# An antibody Fv against a LuxR-type helix-turn-helix protein

The target's only tryptophan sits in a loop just past a helix, where it and a nearby histidine meet a tyrosine from the antibody. The target is an HTH luxR-type domain-containing protein from Micromonosporaceae, possibly a single domain of it.

Target sequence: MYFSTSDFERSVLQLMAAGHTDAAIARRHNVGKRTLERQVASLMARVGAPSRLALGAIAAQHKWIDLDRLLKDGQQEGV

Starting Fv: VH: QVQLVQSGAEVKKPGSSVKVSCKASGGTFSSYFISWVRQAPGQGLEWMGRIILYFGITNYAQKFQGRVTITADKSTSTAYMELSSLRSEDTAVYYCARAGYDIKGNNYNGAMDVWGQGTAVTVSS VL: DIQMTQSPSSLSASVGDRVTITCRASQSVSKWLSWYQQKPGKAPKLLIYAGDELESGVPSRFSGSGSGTDFTLTITSLQPEDFATYYCQQSFTAPFTFGQGTKVEIK

This is the structural model for those sequences.
């Protein structure tokens, strides 16, 4: 599991799934937006995801995203 | 136990094409990432491209873009690499390798863990 | 493209020696670096993946370290079967380029 994705990548995935922009995610990790874009592109290439939607589906299937946390956050925001 | 078995050696003339096959046994072929790597005599390894089976997506090294075509036939568990407009500098051993697979998120690190035996291709007049 | 530069290009060593091979990437590849061993006439064999993870069935005398741009393969006690050529490969971004190789020869 952790030899397929890094802690950084799983953190980015969680924030993407929660609807944060790339700029906000980059700021939160103290990296430039270009660095974040390189990391997301690398992850998509390694996972074989042709789109961010496919990446999200794969991430959920493999539990790289904490779905309980995501669903709880969504209910708290009144989705 | 996963194995990759490649087609036999070929001798080709300049300007022709070669199509090398790579048959998988064991495991779940439709989940594989298959890469192609070549090695000219006395030289190092050169990544050519790959196919991601479950999306049918290919990526090629720029050097081979327009000359290489990587395909697969899931019904026969076979991947193919075709290189066209052959030149003498294309003389090499061509390898296929599994560069990942997706059964329960197990191997997305890009490592080539299973290799075919190699196919020697000689391009000469 | 990310260039991978190995050093040394070749080395001579005796059985029992500690051998260190380095691999430098022209840009960060995070931890997505693999090491392979190749003997003449044979396909490469995976040794190390994800920078430092030992492949199943590979002797524990092999180890990998590093992240970002600088990576090292170490053989702690060289055995007769370890005389081979070693390659690194990054899998961070396509094309997934190899180093030029390091030949380990008997002294």
């Amino acid at each position: 599991m952790y030899f397929s994705t890094s802690d950084f990548e799983r953190s980015v995935l969680q924030l993407m799934a929660a609807g944060h922009t790339d700029a906000a995610i980059a700021r939160r990790h103290n990296v430039g937006k270009r660095t974040l874009e390189r990391q997301v592109a690398s992850l998509m290439a390694r996972v074989g995801a042709p789109s961010r939607l496919a990446l999200g589906a794969i991430a959920a299937q493999h539990k790289w995203i904490d779905l309980d946390r995501l669903l709880k956050d969504g209910q708290q925001e009144g989705v | 136990q996963v194995q990759l078995v490649q087609s036999g050696a070929e001798v080709k003339k300049p300007g022709s094409s070669v199509k090398v096959s790579c048959k998988a046994s064991g495991g779940t072929f439709s989940s594989y990432f298959i890469s192609w790597v070549r090695q000219a005599p006395g030289q190092g390894l050169e990544w050519m491209g790959r196919i991601i089976l479950y999306f049918g997506i290919t990526n090629y090294a720029q050097k081979f873009q327009g000359r290489v075509t990587i395909t697969a036939d899931k019904s026969t568990s076979t991947a193919y690499m075709e290189l066209s407009s052959l030149r003498s500098e294309d003389t090499a051993v061509y390898y296929c390798a599994r560069a990942g697979y997706d059964i329960k998120g197990n191997n997305y690190n890009g490592a080539m863990d299973v290799w075919g035996q190699g196919t020697a291709v000689t391009v000469s007049s | 493209d990310i260039q991978m530069t190995q050093s040394p290009s070749s080395l001579s060593a005796s059985v029992g020696d500690r051998v260190t091979i380095t691999c430098r990437a022209s840009q960060s590849v995070s931890k997505w670096l693999s090491w392979y061993q190749q003997k003449p006439g044979k396909a490469p064999k995976l040794l190390i993946y994800a920078g430092d993870e030992l492949e199943s069935g590979v002797p524990s005398r092999f180890s990998g370290s590093g992240s970002g741009t600088d990576f090292t393969l170490t053989i702690t006690s060289l055995q007769p079967e370890d005389f081979a050529t070693y390659y690194c490969q990054q899998s961070f971004t396509a094309p997934f380029t190899f180093g030029q190789g390091t030949k380990v020869e008997i002294k």

Every structure here is computed, and every binding outcome is inferred from those models rather than measured. Binder residues are marked HC (heavy chain) or LC (light chain), and unmarked residues are the target's. Numbering runs sequentially along each chain. Each candidate is built on the template, the best design so far.

## The heavy-chain loops and their surroundings

Candidate 1 combines HC R50->A, HC G105->Y and LC F92->W. With these edits, predicted binding comes out far weaker than for the template. Beforehand, HC R50 hydrogen-bonds to the A45 backbone, HC G105 grazes S4, H62 and W64, and LC F92 lies against R38, Q39 and S42. The candidate cannot be placed reliably, so a lost bond and added bulk are only possible causes.

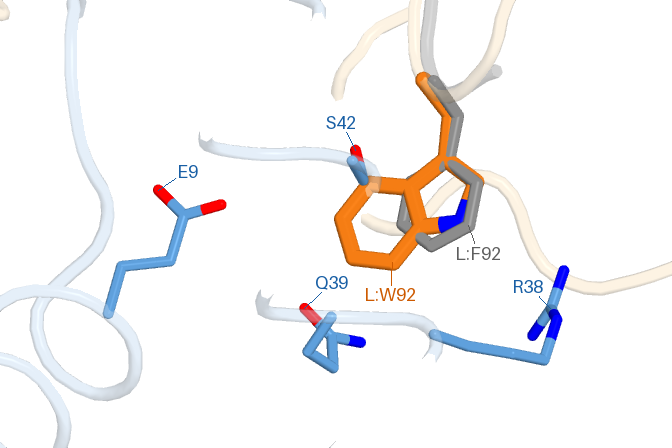
LC F92->W is overlaid on the earlier pose near R38, Q39 and S42, with the old side chain gray, the new one orange and the target's residues blue. Each close-up shows one of several predicted models, with close polar atoms joined by dashes; the discussion ignores those that don't recur across predictions.

Candidate 2 carries HC F55->L, HC G105->P and LC Y49->W. Should these be adopted, the target is expected to be held far more weakly. In the template, HC F55 of CDR-H2 covers G48, P50 and I58, and framework residue LC Y49 rests on F3. No dependable pose emerges to separate the altered rings from the proline's effect on CDR-H3.

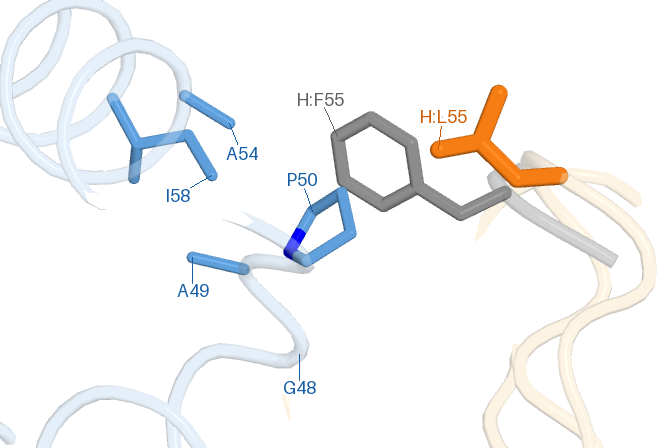
HC F55->L is overlaid on the earlier pose beside G48, P50 and I58.

Candidate 3, the HC F33->I variant, is predicted to bind worse. In CDR-H1, phenylalanine reaches V47 and G48, whereas isoleucine reaches only V47. The pose shifts, bringing HC F55 onto A54 and LC K31 onto T5, but breaking hydrogen bonds from HC D102 to H62 and from the HC N106 and HC Y108 backbones to S4. Those losses probably outweigh the new packing.

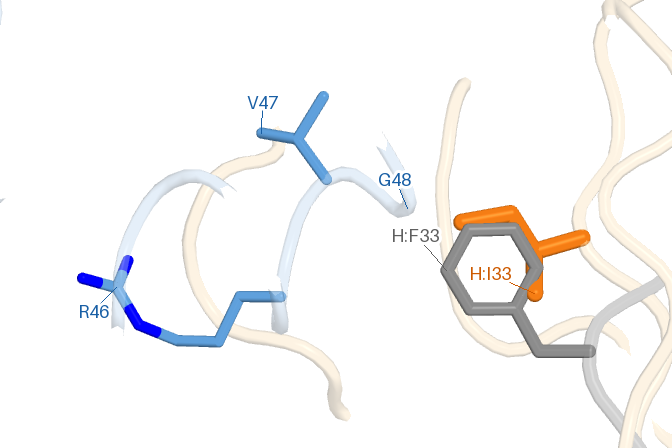
HC F33->I is shown with R46, V47 and G48.

Candidate 4 combines HC I57->L, HC D102->Y and HC Y108->I. With these edits, computed binding comes out weaker than for the template. HC I57 originally touches P50, HC D102 bonds to H62, and HC Y108 nestles among S4, R46, V47, H62 and W64. Isoleucine lacks tyrosine's ring and hydroxyl, a plausible cost, but the new pose is too uncertain to confirm it.

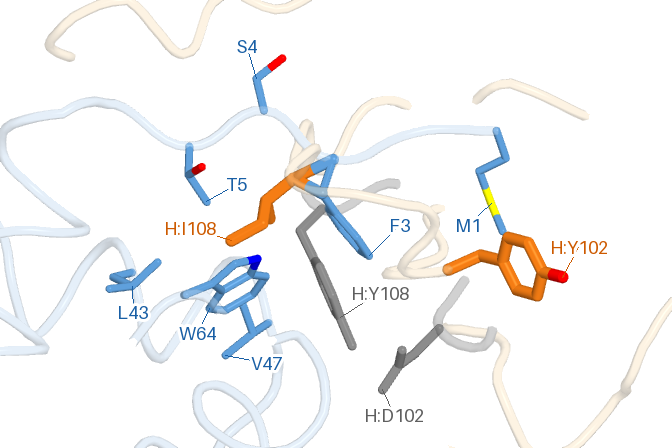
HC Y108->I and HC D102->Y are shown with S4, V47 and W64.

Candidate 5 is HC N106->G alone. Should it be adopted, the model expects the target to be held more tightly. Both residues bond to S4 through their backbone, so the contacts do not explain the gain. Glycine may let CDR-H3 turn with less strain. This candidate becomes the template.

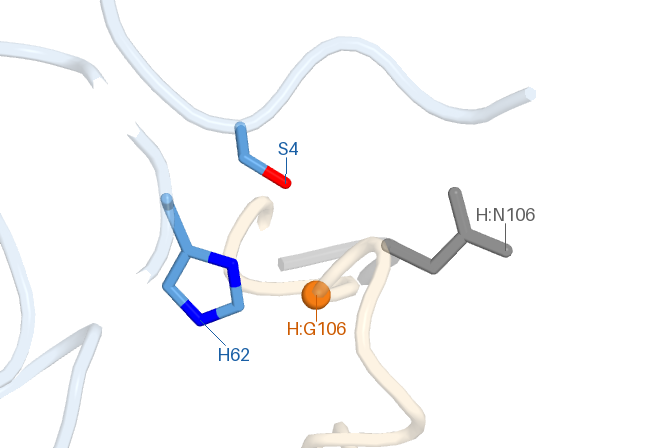
HC N106->G is shown with S4 and H62.

Candidate 6, the variant with HC F33->V, HC F55->L and LC F92->L, is predicted to bind far worse. The edits strip aromatic rings from both the V47–P50 stretch and the R38–S42 helix face. Smaller side chains may cover these surfaces poorly, though there is no trustworthy pose to inspect.

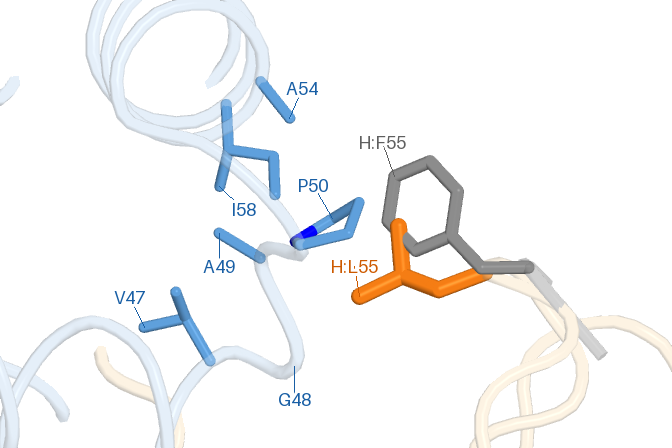
HC F55->L is overlaid on the earlier pose near V47, G48, P50 and I58.

## The light-chain loops and the R38–P50 stretch

Candidate 7 pairs LC S91->V with LC F92->L in CDR-L3. With both, modelled binding comes out far weaker than for the template. LC position 91 skims R46 either way. The leucine keeps the packing against S42 but loses R38, Q39 and the backbone bond to S42, while LC Q27 and LC S28 lose their bonds to R38. The ring may hold that arginine in place for CDR-L1.

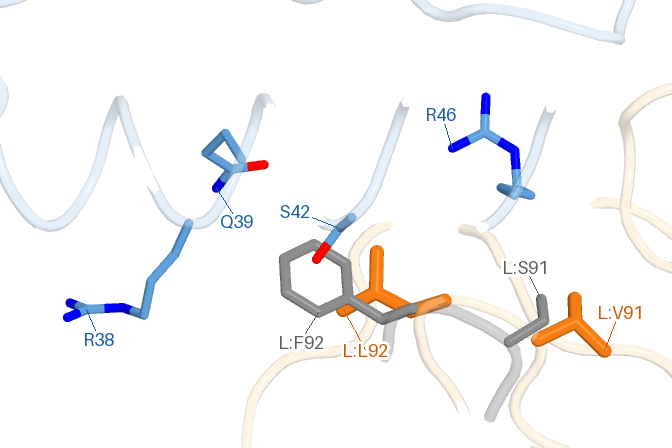
LC F92->L and LC S91->V are shown with R38, Q39, S42 and R46.

Candidate 8 carries HC R50->H, HC D113->E and LC S30->N. Should these be adopted, the predicted hold is much weaker. In the template, HC D113 has no persistent contact and LC S30 only brushes Q39. Histidine may be too short to replace the HC R50 bond to A45, but the pose is unresolved.

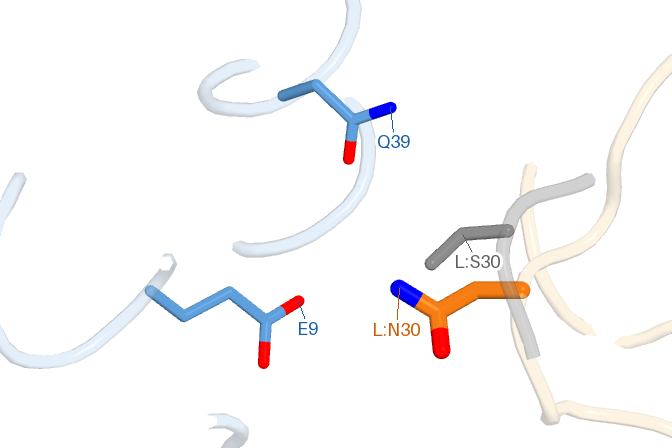
LC S30->N is shown with E9 and Q39.

Candidate 9, the variant with HC F33->I, LC S30->D and LC S91->V, is predicted to bind better. The edited residues make only glancing contact: HC I33 with R46 and V47, LC D30 with Q39, and LC V91 with R46. Elsewhere, HC Y54 gains a bond to the V47 backbone, HC F55 reaches A49 and LC F96 meets A45, while LC E53 leaves F3. The benefit seems indirect and dependent on context, since HC F33->I alone sets the starting design back. All three edits enter the template.

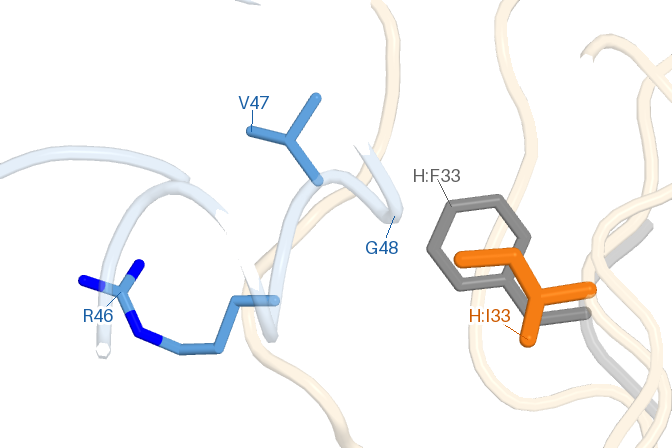
HC F33->I is shown beside R46, V47 and G48.

Candidate 10 combines HC I33->V, HC F55->M and HC D113->M. With these edits, predicted binding falls far below the template's. Of the replaced residues, only HC F55 packs substantially, spanning G48, A49, P50, A54 and I58. Flexible methionine may substitute poorly for a flat ring, although the model settles on no reliable pose.

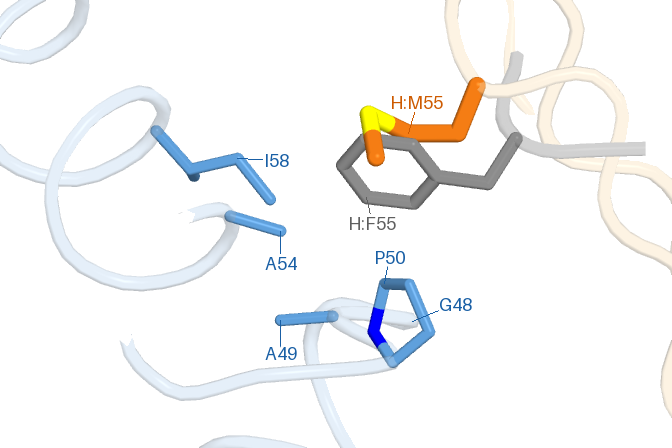
HC F55->M is shown with G48, A49, P50, A54 and I58.

Candidate 11 pairs LC T93->L with LC A94->L. Should they be adopted, the target is expected to be held more tightly. Neither original residue makes lasting contact, but LC L93 now lies against A41 and S42, and LC L94 against A45. These small helix residues likely leave room for larger nonpolar partners. HC Y54 also trades its V47 bond for one to Q61 and packing against I58, and HC D102 settles against H62. Both leucines are carried forward.

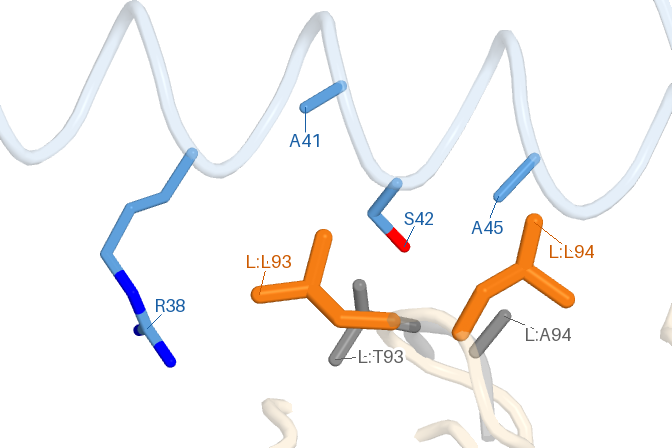
LC T93->L and LC A94->L are shown with R38, A41, S42 and A45.

## The flanks around H62 and S42

Candidate 12, the variant with HC I52->P, HC G106->P and LC L93->I, is computed to bind far worse. HC P52 still touches G48, but HC P106 loses the glycine's faint contact with H62, and LC I93 lets go of A41 and S42. The pose shifts, HC Y54 switches from Q61 to H62, and HC D102 leaves H62. Despite some new contacts, rigid prolines and a beta-branched isoleucine may distort the loops.

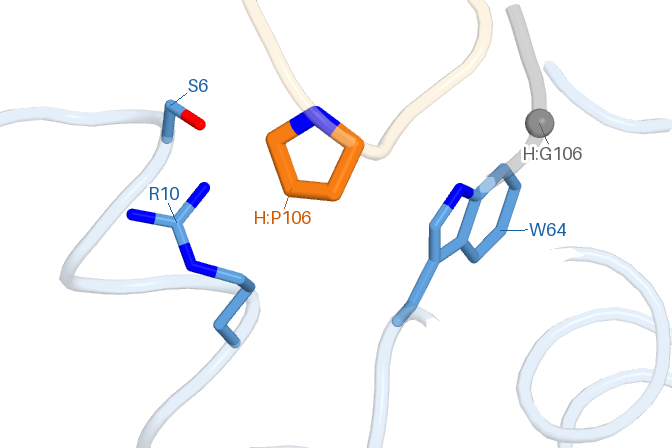
HC G106->P is shown near S6, R10 and W64, with the old binder laid onto the new pose.

Candidate 13 combines LC Q27->T, LC D30->Q and LC F92->D. With these edits, modelled binding comes out far weaker than for the template. LC D92 forms a salt bridge with R38 and bonds to S42, and LC Q30 bonds to Q39. However, the ring's packing disappears, LC T27 no longer bonds to R38, and HC D102 parts from H62. Polar contacts compete with water and may not repay those losses.

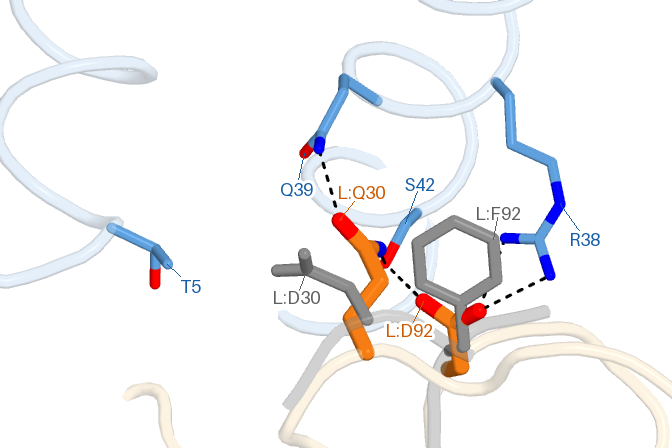
LC F92->D and LC D30->Q are shown with R38, Q39 and S42.

Candidate 14 carries HC I57->T, HC D102->G and LC E53->N. Should these be adopted, the predicted hold is tighter. HC T57 stays on P50, LC position 53 remains out of steady contact, and HC G102 gives up the H62 bond, merely brushing Q61 and H62. HC Y108 gains packing against S4 and I58, and HC Y54 returns from Q61 and I58 to the V47 backbone. Removing the aspartate may let these tyrosines settle, though no edit is isolated. All three join the template.

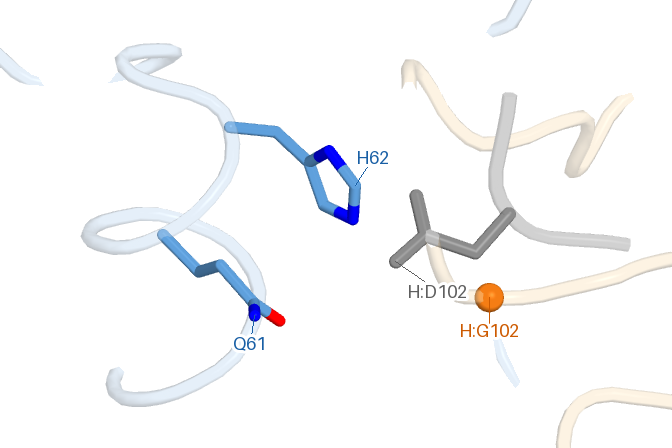
HC D102->G is shown with Q61 and H62.

Candidate 15, the LC L94->E variant, is predicted to bind far worse. Glutamate still touches A45 and adds a backbone bond to S42. Yet HC R50 and HC Y54 lose their bonds to the A45 and V47 backbones, and HC F55 slips off G48. A charge here probably disturbs the neighbouring heavy-chain contacts, so leucine stays.

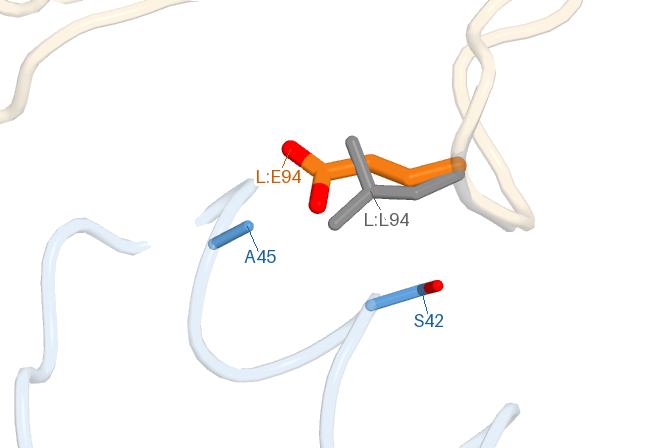
LC L94->E is shown with S42 and A45, with the old binder laid onto the new pose.

## The whole interface

Candidate 14 is the best design, with a confidently modelled interface and far stronger predicted binding than the start. It carries HC F33->I, HC I57->T, HC D102->G and HC N106->G, together with LC S30->D, LC E53->N, LC S91->V, LC T93->L and LC A94->L.

Final Fv: VH: QVQLVQSGAEVKKPGSSVKVSCKASGGTFSSYIISWVRQAPGQGLEWMGRIILYFGTTNYAQKFQGRVTITADKSTSTAYMELSSLRSEDTAVYYCARAGYGIKGGNYNGAMDVWGQGTAVTVSS VL: DIQMTQSPSSLSASVGDRVTITCRASQSVDKWLSWYQQKPGKAPKLLIYAGDNLESGVPSRFSGSGSGTDFTLTITSLQPEDFATYYCQQVFLLPFTFGQGTKVEIK

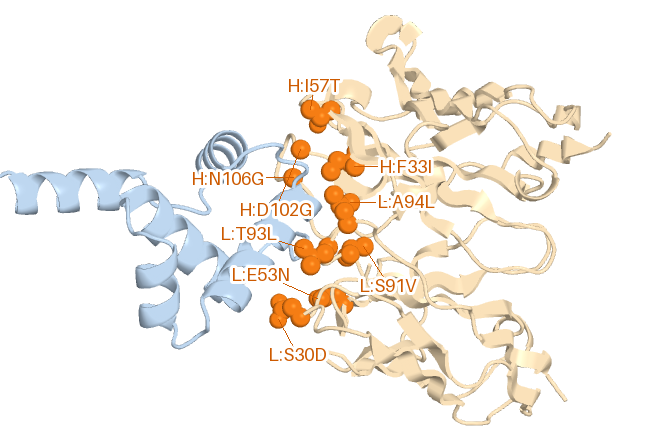
The final complex shows the target in pale blue and the binder in pale orange, with side chains that differ from the start as orange spheres.

The predictions favor aromatic rings at the main contacts: HC F55 over G48–P50, HC Y108 beside H62 and W64, LC W32 against F3, S4 and R46, and LC F92 along R38–S42. None is tested alone, and LC W32 is never edited. They also favor keeping the hydrogen bonds from HC R50 and HC Y54 to the target's backbone, and from LC Q27 and LC S28 to R38. Paired leucines at LC positions 93 and 94 suit the small residues of the helix. Glycine suits HC position 106 and, alongside other edits, HC position 102.

The predictions weigh against negative charge at LC position 94. Less certainly, since these edits come in groups, they weigh against prolines in CDR-H2 and CDR-H3, shortening HC R50, and trading aromatic packing for smaller or polar side chains.